# Side chains at the interface of a minibinder and ClpS

The target was the ATP-dependent Clp protease adaptor ClpS from Bacteroidota: MNTTEPYKAESEEADLLVADGNRYQLVVWNDEVNTFQWVIETLIEVCGHTPEQAEQSAMIIHTKGKYAVKEGAYNVLKSMRDTIVERGINATIEELSEK

The starting design was a minibinder of 94 residues: QYRYYKFNPVRKGDNIVAFEIEADDDPDADIKVTVRIYDADTGLLLEERVLYLPKNPNKRTFYVEIGNEIHKATVTIDGTTLTLTFDGEELEAQ

The predicted pose of the binder on its target:
Amino acid sequence: MNTTEPYKAESEEADLLVADGNRYQLVVWNDEVNTFQWVIETLIEVCGHTPEQAEQSAMIIHTKGKYAVKEGAYNVLKSMRDTIVERGINATIEELSEK
Amino acid sequence: QYRYYKFNPVRKGDNIVAFEIEADDDPDADIKVTVRIYDADTGLLLEERVLYLPKNPNKRTFYVEIGNEIHKATVTIDGTTLTLTFDGEELEAQ
């Protein structure tokens, strides 16, 4: 449980959190061009992954074709996505499903 | 000003896949891609995904998971013309 933040309102985010804090995912996609190591380095440098996280993420991208490497606000993820794409890696921002 | 692009649905196995793309004239705005996956027999909408792609470079590859298989798509923008290739085949615009 465990929640406790002021504004239990954070748990009602759909109605109260106008900043879109965690409504998006940054998804990195596999392709034939980028080496495994280049993807790892990018995840560390751009997304702040630890080396272990980045290696695991890169493995999932390689084996499953994609992985959501970060969640957050659209504009934060857009900055990361743009840097990743500049490096030649395919990345998109996806809306999280609402239920 | 937004432009909307709709494409003829395509059948992939037991599914029908439909793409809708929304692009704004703002060069910094993302391209919004809506992917809808239907059951090919019943017509029921099974999944809807919304993806955001950068406009630059003007040719952008993305992927769609359908029935546990990953399919490749490419959006190409030339002025106001937007073409979409899915699994190597250019989809017909509506």

Every structure and outcome described here came from computation, and none from an assay.

The site combined an exposed strand of the target with a neighbouring helix. Strand 5 of the binder paired with that strand through backbone hydrogen bonds, from binder V50 to target E95 and from binder Y52 to target I93. In a binder loop, D28 and D30 reached the helix, together engaging target Y74, K78 and R81. On binder strand 6, Y63 lay against target W29, and E65 formed a salt bridge with target K66.

## Step 1: L51->Y, Y52->F and V75->T

With L51->Y, Y52->F and V75->T, predicted binding went down relative to the starting design. Binder L51 had rested on target E94, Y52 had nestled among target Y24, Y74, I93 and E95, and V75 had made no lasting contact. The variant could not be placed reliably. Phenylalanine lacks the hydroxyl with which Y52 could hydrogen-bond to target E95, one possible cause among the changes.

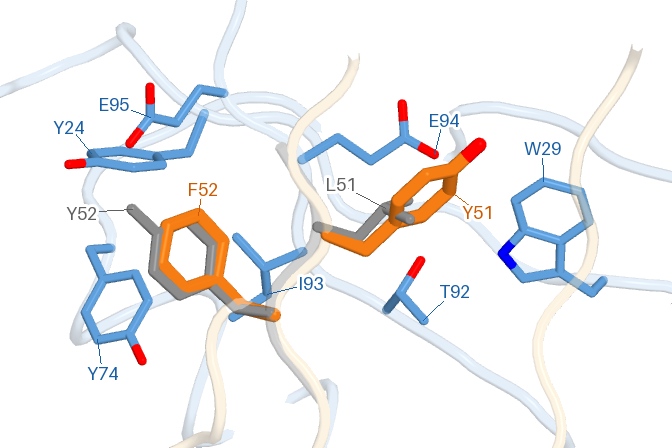
Y52->F and L51->Y are laid onto the earlier pose near target Y24, Y74, E94 and E95, with old side chains gray, new ones orange and target residues blue. Only one of the repeated predictions is pictured each time, with dashes for its possible hydrogen bonds; the text counts only contacts that most of the models share.

## Step 2: L51->A and E65->D

Against the target, the form with L51->A and E65->D performed better in the prediction than the starting design, and became the current lead. Alanine only grazed target I93 and E94, where leucine had packed against E94, and the shorter aspartate kept the salt bridge to target K66. These contacts did not explain the gain.

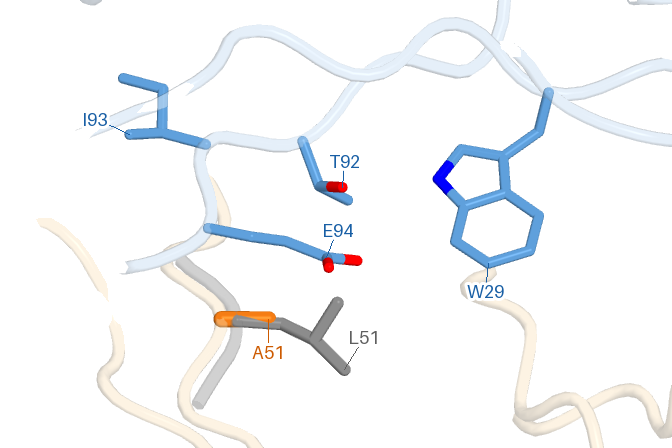
L51->A is shown with target W29, T92, I93 and E94.

## Step 3: L46->M and V50->Y

If tested, the variant with L46->M and V50->Y was expected to come out behind the current lead. Binder position 46 held no steady contact in either form. Y50 kept both the backbone hydrogen bond and the packing with target E95, so the contacts gave no clear reason for the loss.

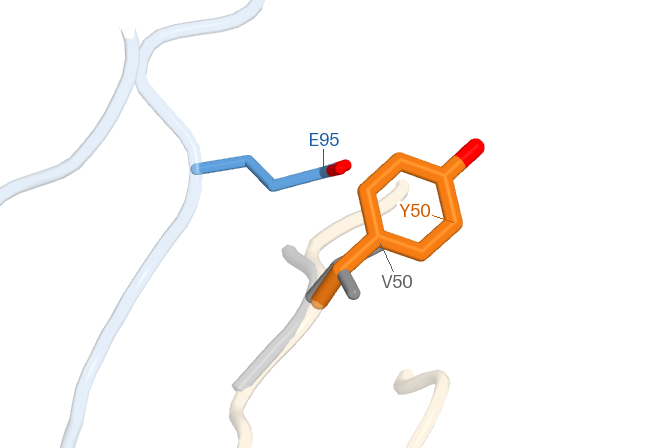
V50->Y is shown beside target E95.

## Step 4: V50->S

Binding was computed for V50->S, which hurt it badly. Serine lost the backbone pairing and packing with target E95 and merely brushed target I93, E94 and E95, although binder R60 gained a contact with target V85. Valine's branched, nonpolar side chain favors an extended backbone, so it probably helped hold strand 5 in position for pairing.

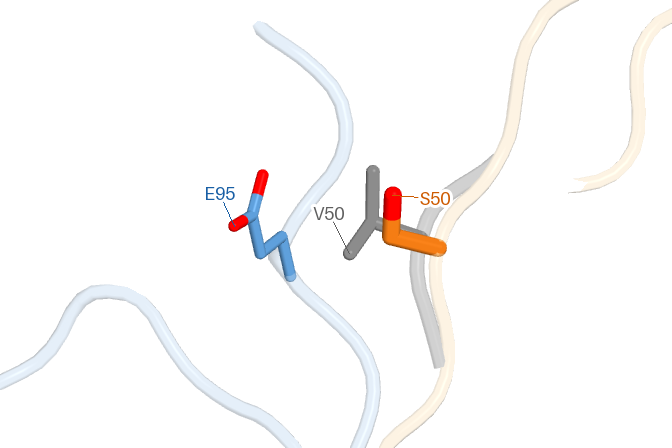
V50->S is shown beside target E95.

## Step 5: L46->K, V50->S and Y52->F

L46->K, V50->S and Y52->F in the binder were expected to lower affinity sharply. No dependable bound arrangement emerged. Binder L46 had lain outside the interface, whereas V50 and Y52 had both held target E95. The serine, already damaging alone, may have been enough to cause the loss.

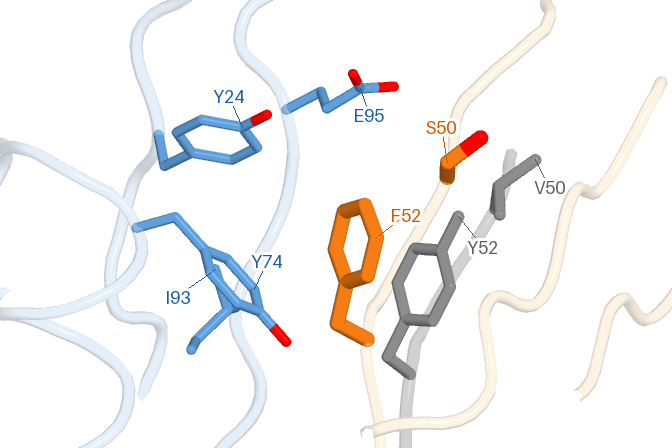
Y52->F and V50->S are shown with target Y24, Y74, I93 and E95.

## Step 6: E47->H, V50->L and L53->V

According to the prediction, E47->H, V50->L and L53->V made the binder worse at holding the target. All lay on strand 5. Position 47 stayed clear of the target, and L50 preserved valine's contacts with target E95. L53 had packed against target T92, but V53 only skimmed T92 and R81, so its shorter reach may have contributed.

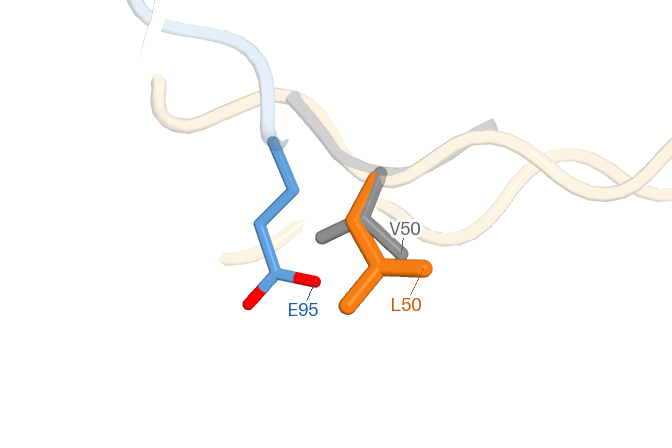
V50->L is shown beside target E95.

## Step 7: L44->E

With L44->E, predicted binding stayed about where it was. Neither side chain at this binder loop position made sustained contact with the target, which probably explained why a new charge mattered so little. The current lead was kept.

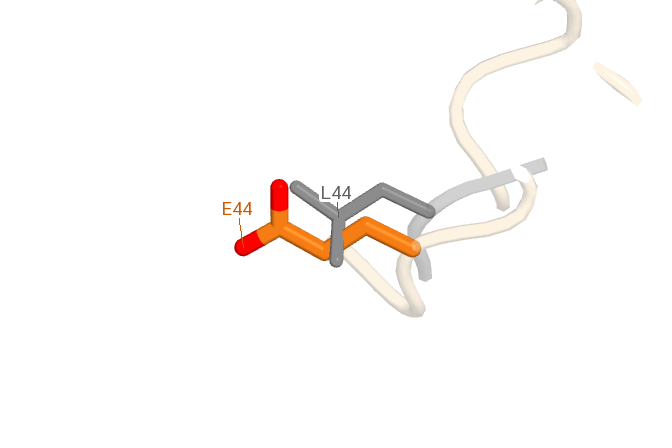
L44->E is shown with no target residue near enough to draw.

## Step 8: V50->G

Against the target, the V50->G form was predicted to perform far worse than the current lead. Its position on the target was uncertain. Glycine has no side chain to lay against target E95 and makes a backbone more flexible, so it plausibly weakened both packing and strand pairing.

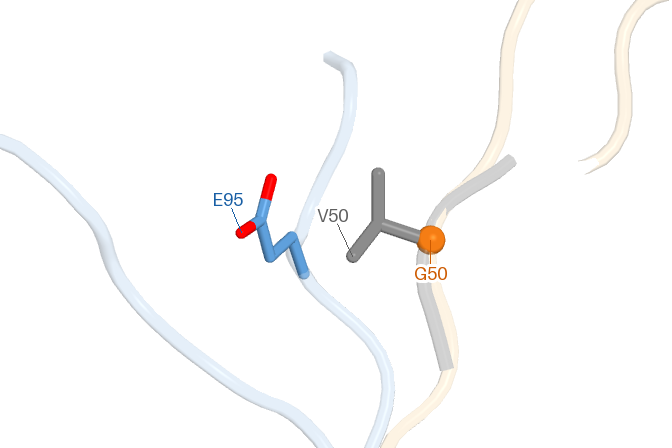
V50->G is shown with target E95.

## Step 9: L44->E, A51->M and D65->E

In a test, the variant with L44->E, A51->M and D65->E would be expected to finish ahead of the current lead, and all three mutations were carried forward. Where alanine had scarcely reached the target strand, the long, flexible M51 lay across target T92 and E94. The restored binder E65 kept the salt bridge to target K66 and also packed against it, while E44 remained out of contact. Since L44->E alone had been neutral, the added packing at 51, 65 or both was the likelier cause.

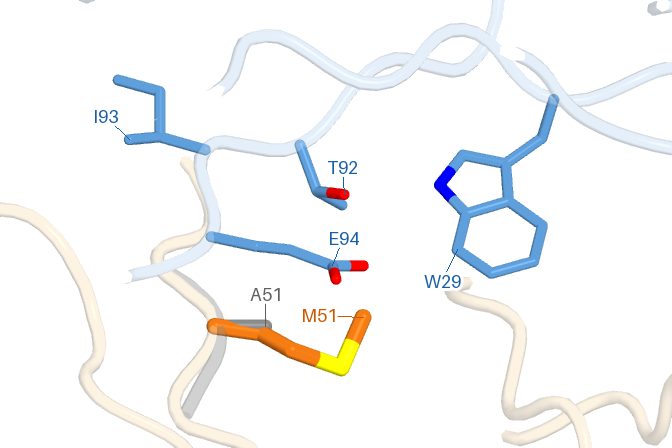
A51->M is shown with target W29, T92, I93 and E94.

## Step 10: V50->Q, Y52->V and I70->E

Binding was modelled for V50->Q, Y52->V and I70->E, which together hurt it severely. The variant had no trustworthy placement. In the current lead, binder V50 and Y52 paired with the target strand, while I70, on strand 7, rested against target W29 and G65. Removing an aromatic ring and making nonpolar positions polar may have disrupted both patches.

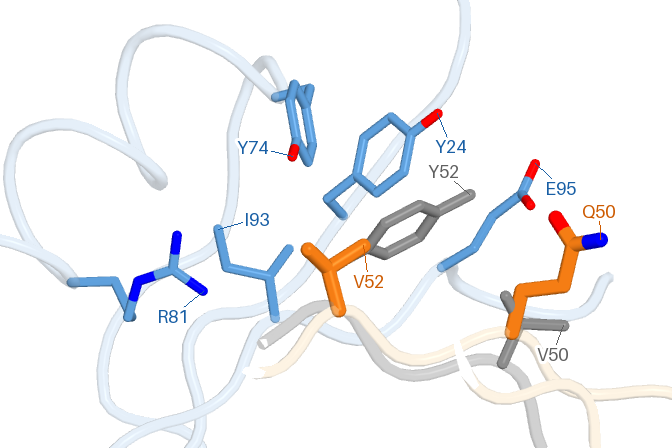
Y52->V and V50->Q are shown with target Y24, Y74, R81, I93 and E95.

## Step 11: P54->L, R60->K and Y63->I

P54->L, R60->K and Y63->I in the binder were expected to reduce affinity greatly. In the loop after strand 5, L54 kept proline's contacts with target R81 and V85 and added D82. K60 lost arginine's faint touch on target V85, and I63 stayed on target W29 but traded N90 for G65. Elsewhere, binder M51 left target T92, and binder E65 lost its packing and salt bridge with target K66. The disturbance thus appeared to spread beyond the mutated sites.

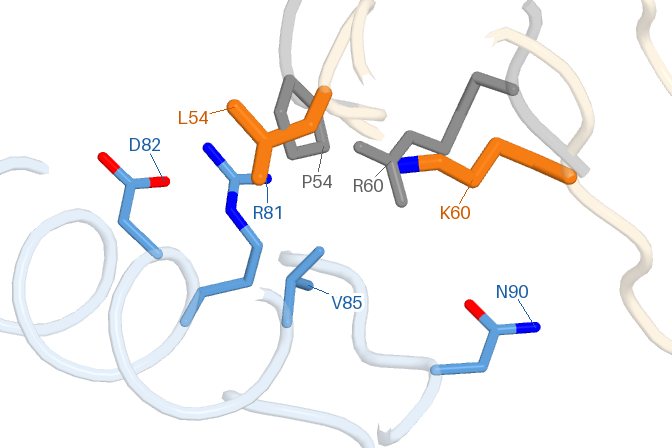
P54->L and R60->K are shown with target R81, D82, V85 and N90.

## Step 12: Y63->L and I70->N

According to the prediction, Y63->L and I70->N weakened the binder's hold. L63 retained target W29 but not N90, and the polar N70 gave up target W29 and G65. Binder M51 again lost target T92, and binder E65 lost target K66. A new hydrogen bond from binder R60 to target N90, and packing of binder F62 against target W29, may have compensated in part.

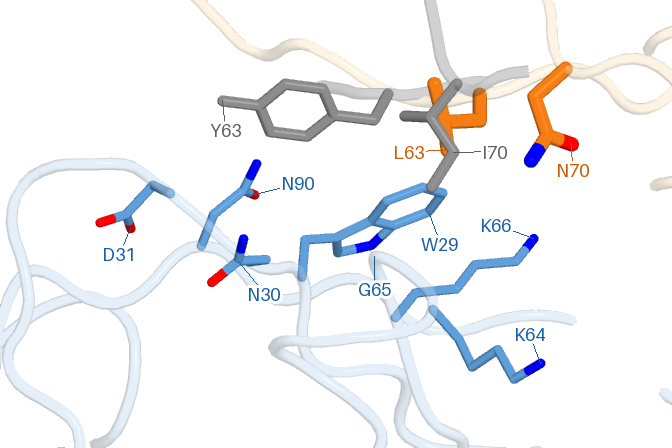
Y63->L and I70->N are shown with target residues including W29, G65, K66 and N90.

## Step 13: V50->D, L53->T and I70->T

With V50->D, L53->T and I70->T, predicted binding fell steeply. The binder shifted on the target: D50 and T53 disengaged, and T70 only grazed target W29. Binder M51 lost target T92, and binder Y52 lost its packing with target Y24 and its hydrogen bond to E95. Repulsion between the new aspartate and target E95 could have encouraged the shift, though the mutations were not separated here.

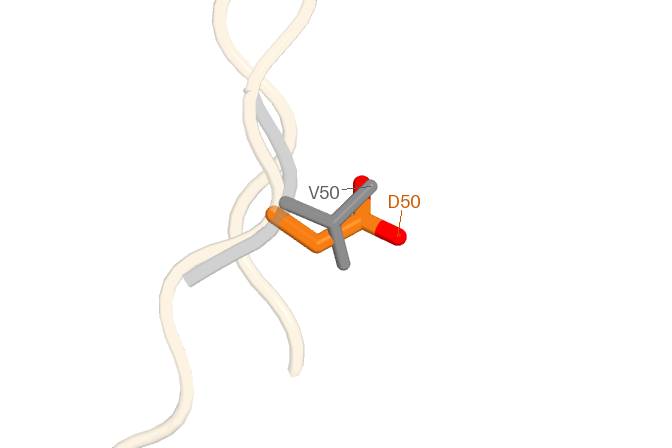
V50->D is shown with the old binder laid onto the new pose and no target residue near enough to draw.

## Step 14: I70->T

Against the target, the I70->T form was computed to perform far worse than the current lead. Threonine made no steady contact where isoleucine had covered target W29 and G65. Packing also lapsed between binder M51 and target T92, and between binder E65 and target K66. Threonine branches as isoleucine does but is smaller and polar, which suggested that this patch needed nonpolar bulk.

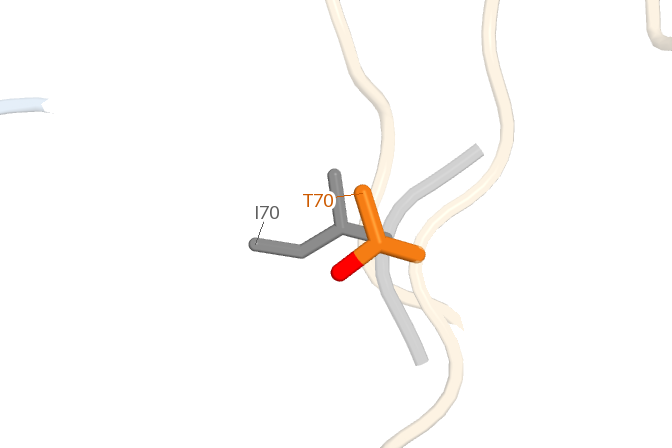
I70->T is shown with the old binder laid onto the new pose and no target residue within drawing range.

## Step 15: M51->F and I70->E

If tested, the variant with M51->F and I70->E was predicted to trail the current lead by a wide margin. F51 kept target E94 but lost T92, and E70 exchanged the packing on target W29 and G65 for a salt bridge with K66. Binder D30 lost its salt bridge to target K78, while binder Y63 and E65 stopped packing against target N90 and K66, respectively. The new ion pair apparently could not repay these losses.

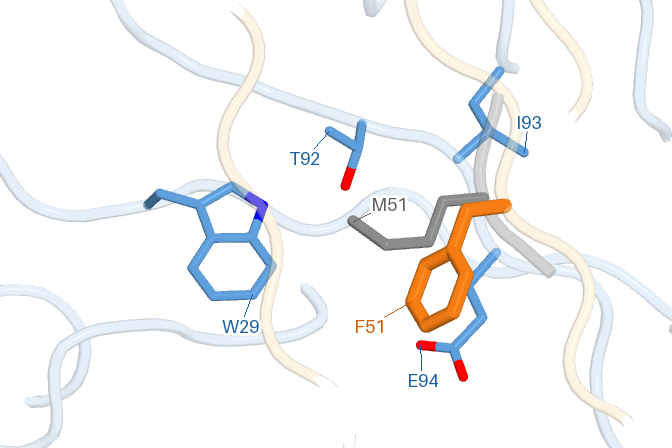
M51->F is shown with target W29, T92, I93 and E94.

## Step 16: V50->D and Y52->H

Binding was computed for V50->D and Y52->H, which hurt it greatly. D50 lost the backbone pairing and set a negative charge beside target E95. H52 kept tyrosine's backbone hydrogen bonds and its packing with target Y74 and I93, but no longer reached Y24 or E95. Charge repulsion and the smaller ring may both have loosened this end of the paired strands.

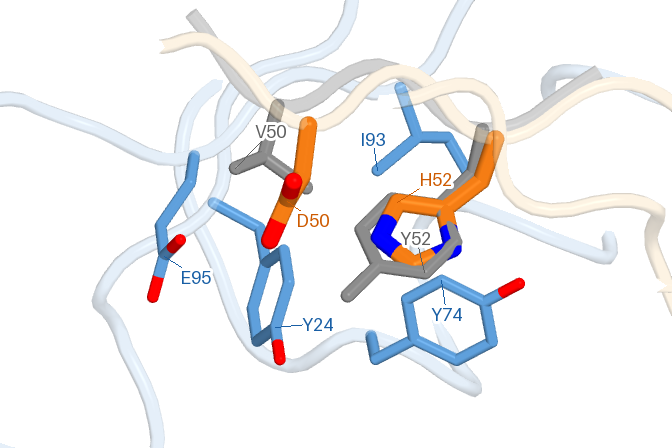
Y52->H and V50->D are shown with target Y24, Y74, I93 and E95.

## Step 17: Y5->K

Y5->K in the binder was expected to raise affinity, and the variant became the current lead. Neither tyrosine nor lysine at this strand 1 position held a steady contact with the target. The contacts therefore did not account for the gain, which may have been indirect.

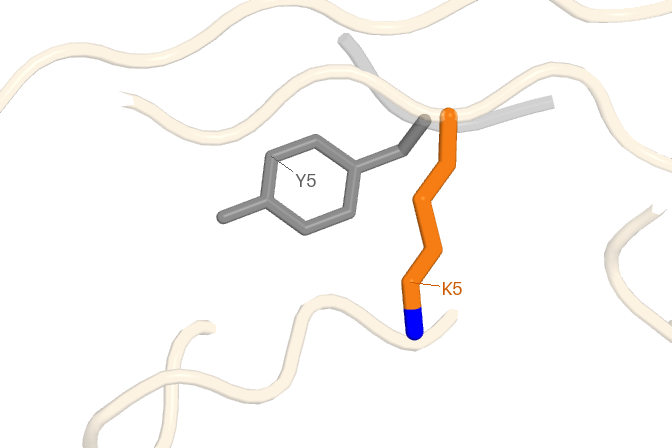
Y5->K is shown with no target residue near enough to draw.

## The resulting design

The best design came from step 17, and its predicted binding was far better than that of the start. It differed from the start by Y5->K, L44->E and L51->M, with position 65 back at glutamate, and its interface was modelled with confidence.

Its sequence was: QYRYKKFNPVRKGDNIVAFEIEADDDPDADIKVTVRIYDADTGELLEERVMYLPKNPNKRTFYVEIGNEIHKATVTIDGTTLTLTFDGEELEAQ

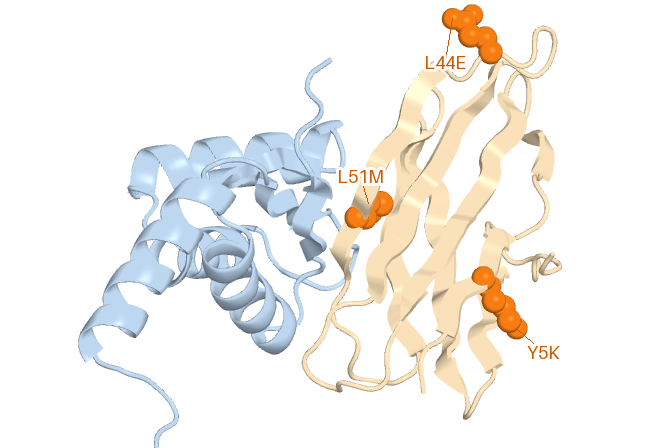
The whole final complex is shown with the target pale blue, the binder pale orange and the side chains that differ from the start as orange spheres.

## What ClpS wanted from a binder

The predictions favored a binder strand paired with target I93 and E95 and supported by close side-chain packing. Valine was preferred at binder position 50: serine and glycine were each very costly alone, and variants with larger or acidic residues also lost ground. Tyrosine at 52 offered a ring for target Y24 and Y74 and a hydroxyl for E95, although its replacements were only tried alongside other mutations. With the same caution, the predictions favored methionine at 51 across target T92 and E94, leucine at 53 on T92, and proline at 54 against R81 and V85.

They also favored nonpolar cover for target W29, most clearly from isoleucine at binder position 70, with binder Y63 bridging target W29 and N90. Acidic side chains sat well where they met positive charge without displacing that cover, as binder D30 did at target R81 and binder E65 at target K66. The changes to avoid, by these predictions, were a small or flexible residue at 50, a negative charge beside target E95, and a polar residue at 70, even one able to form a salt bridge.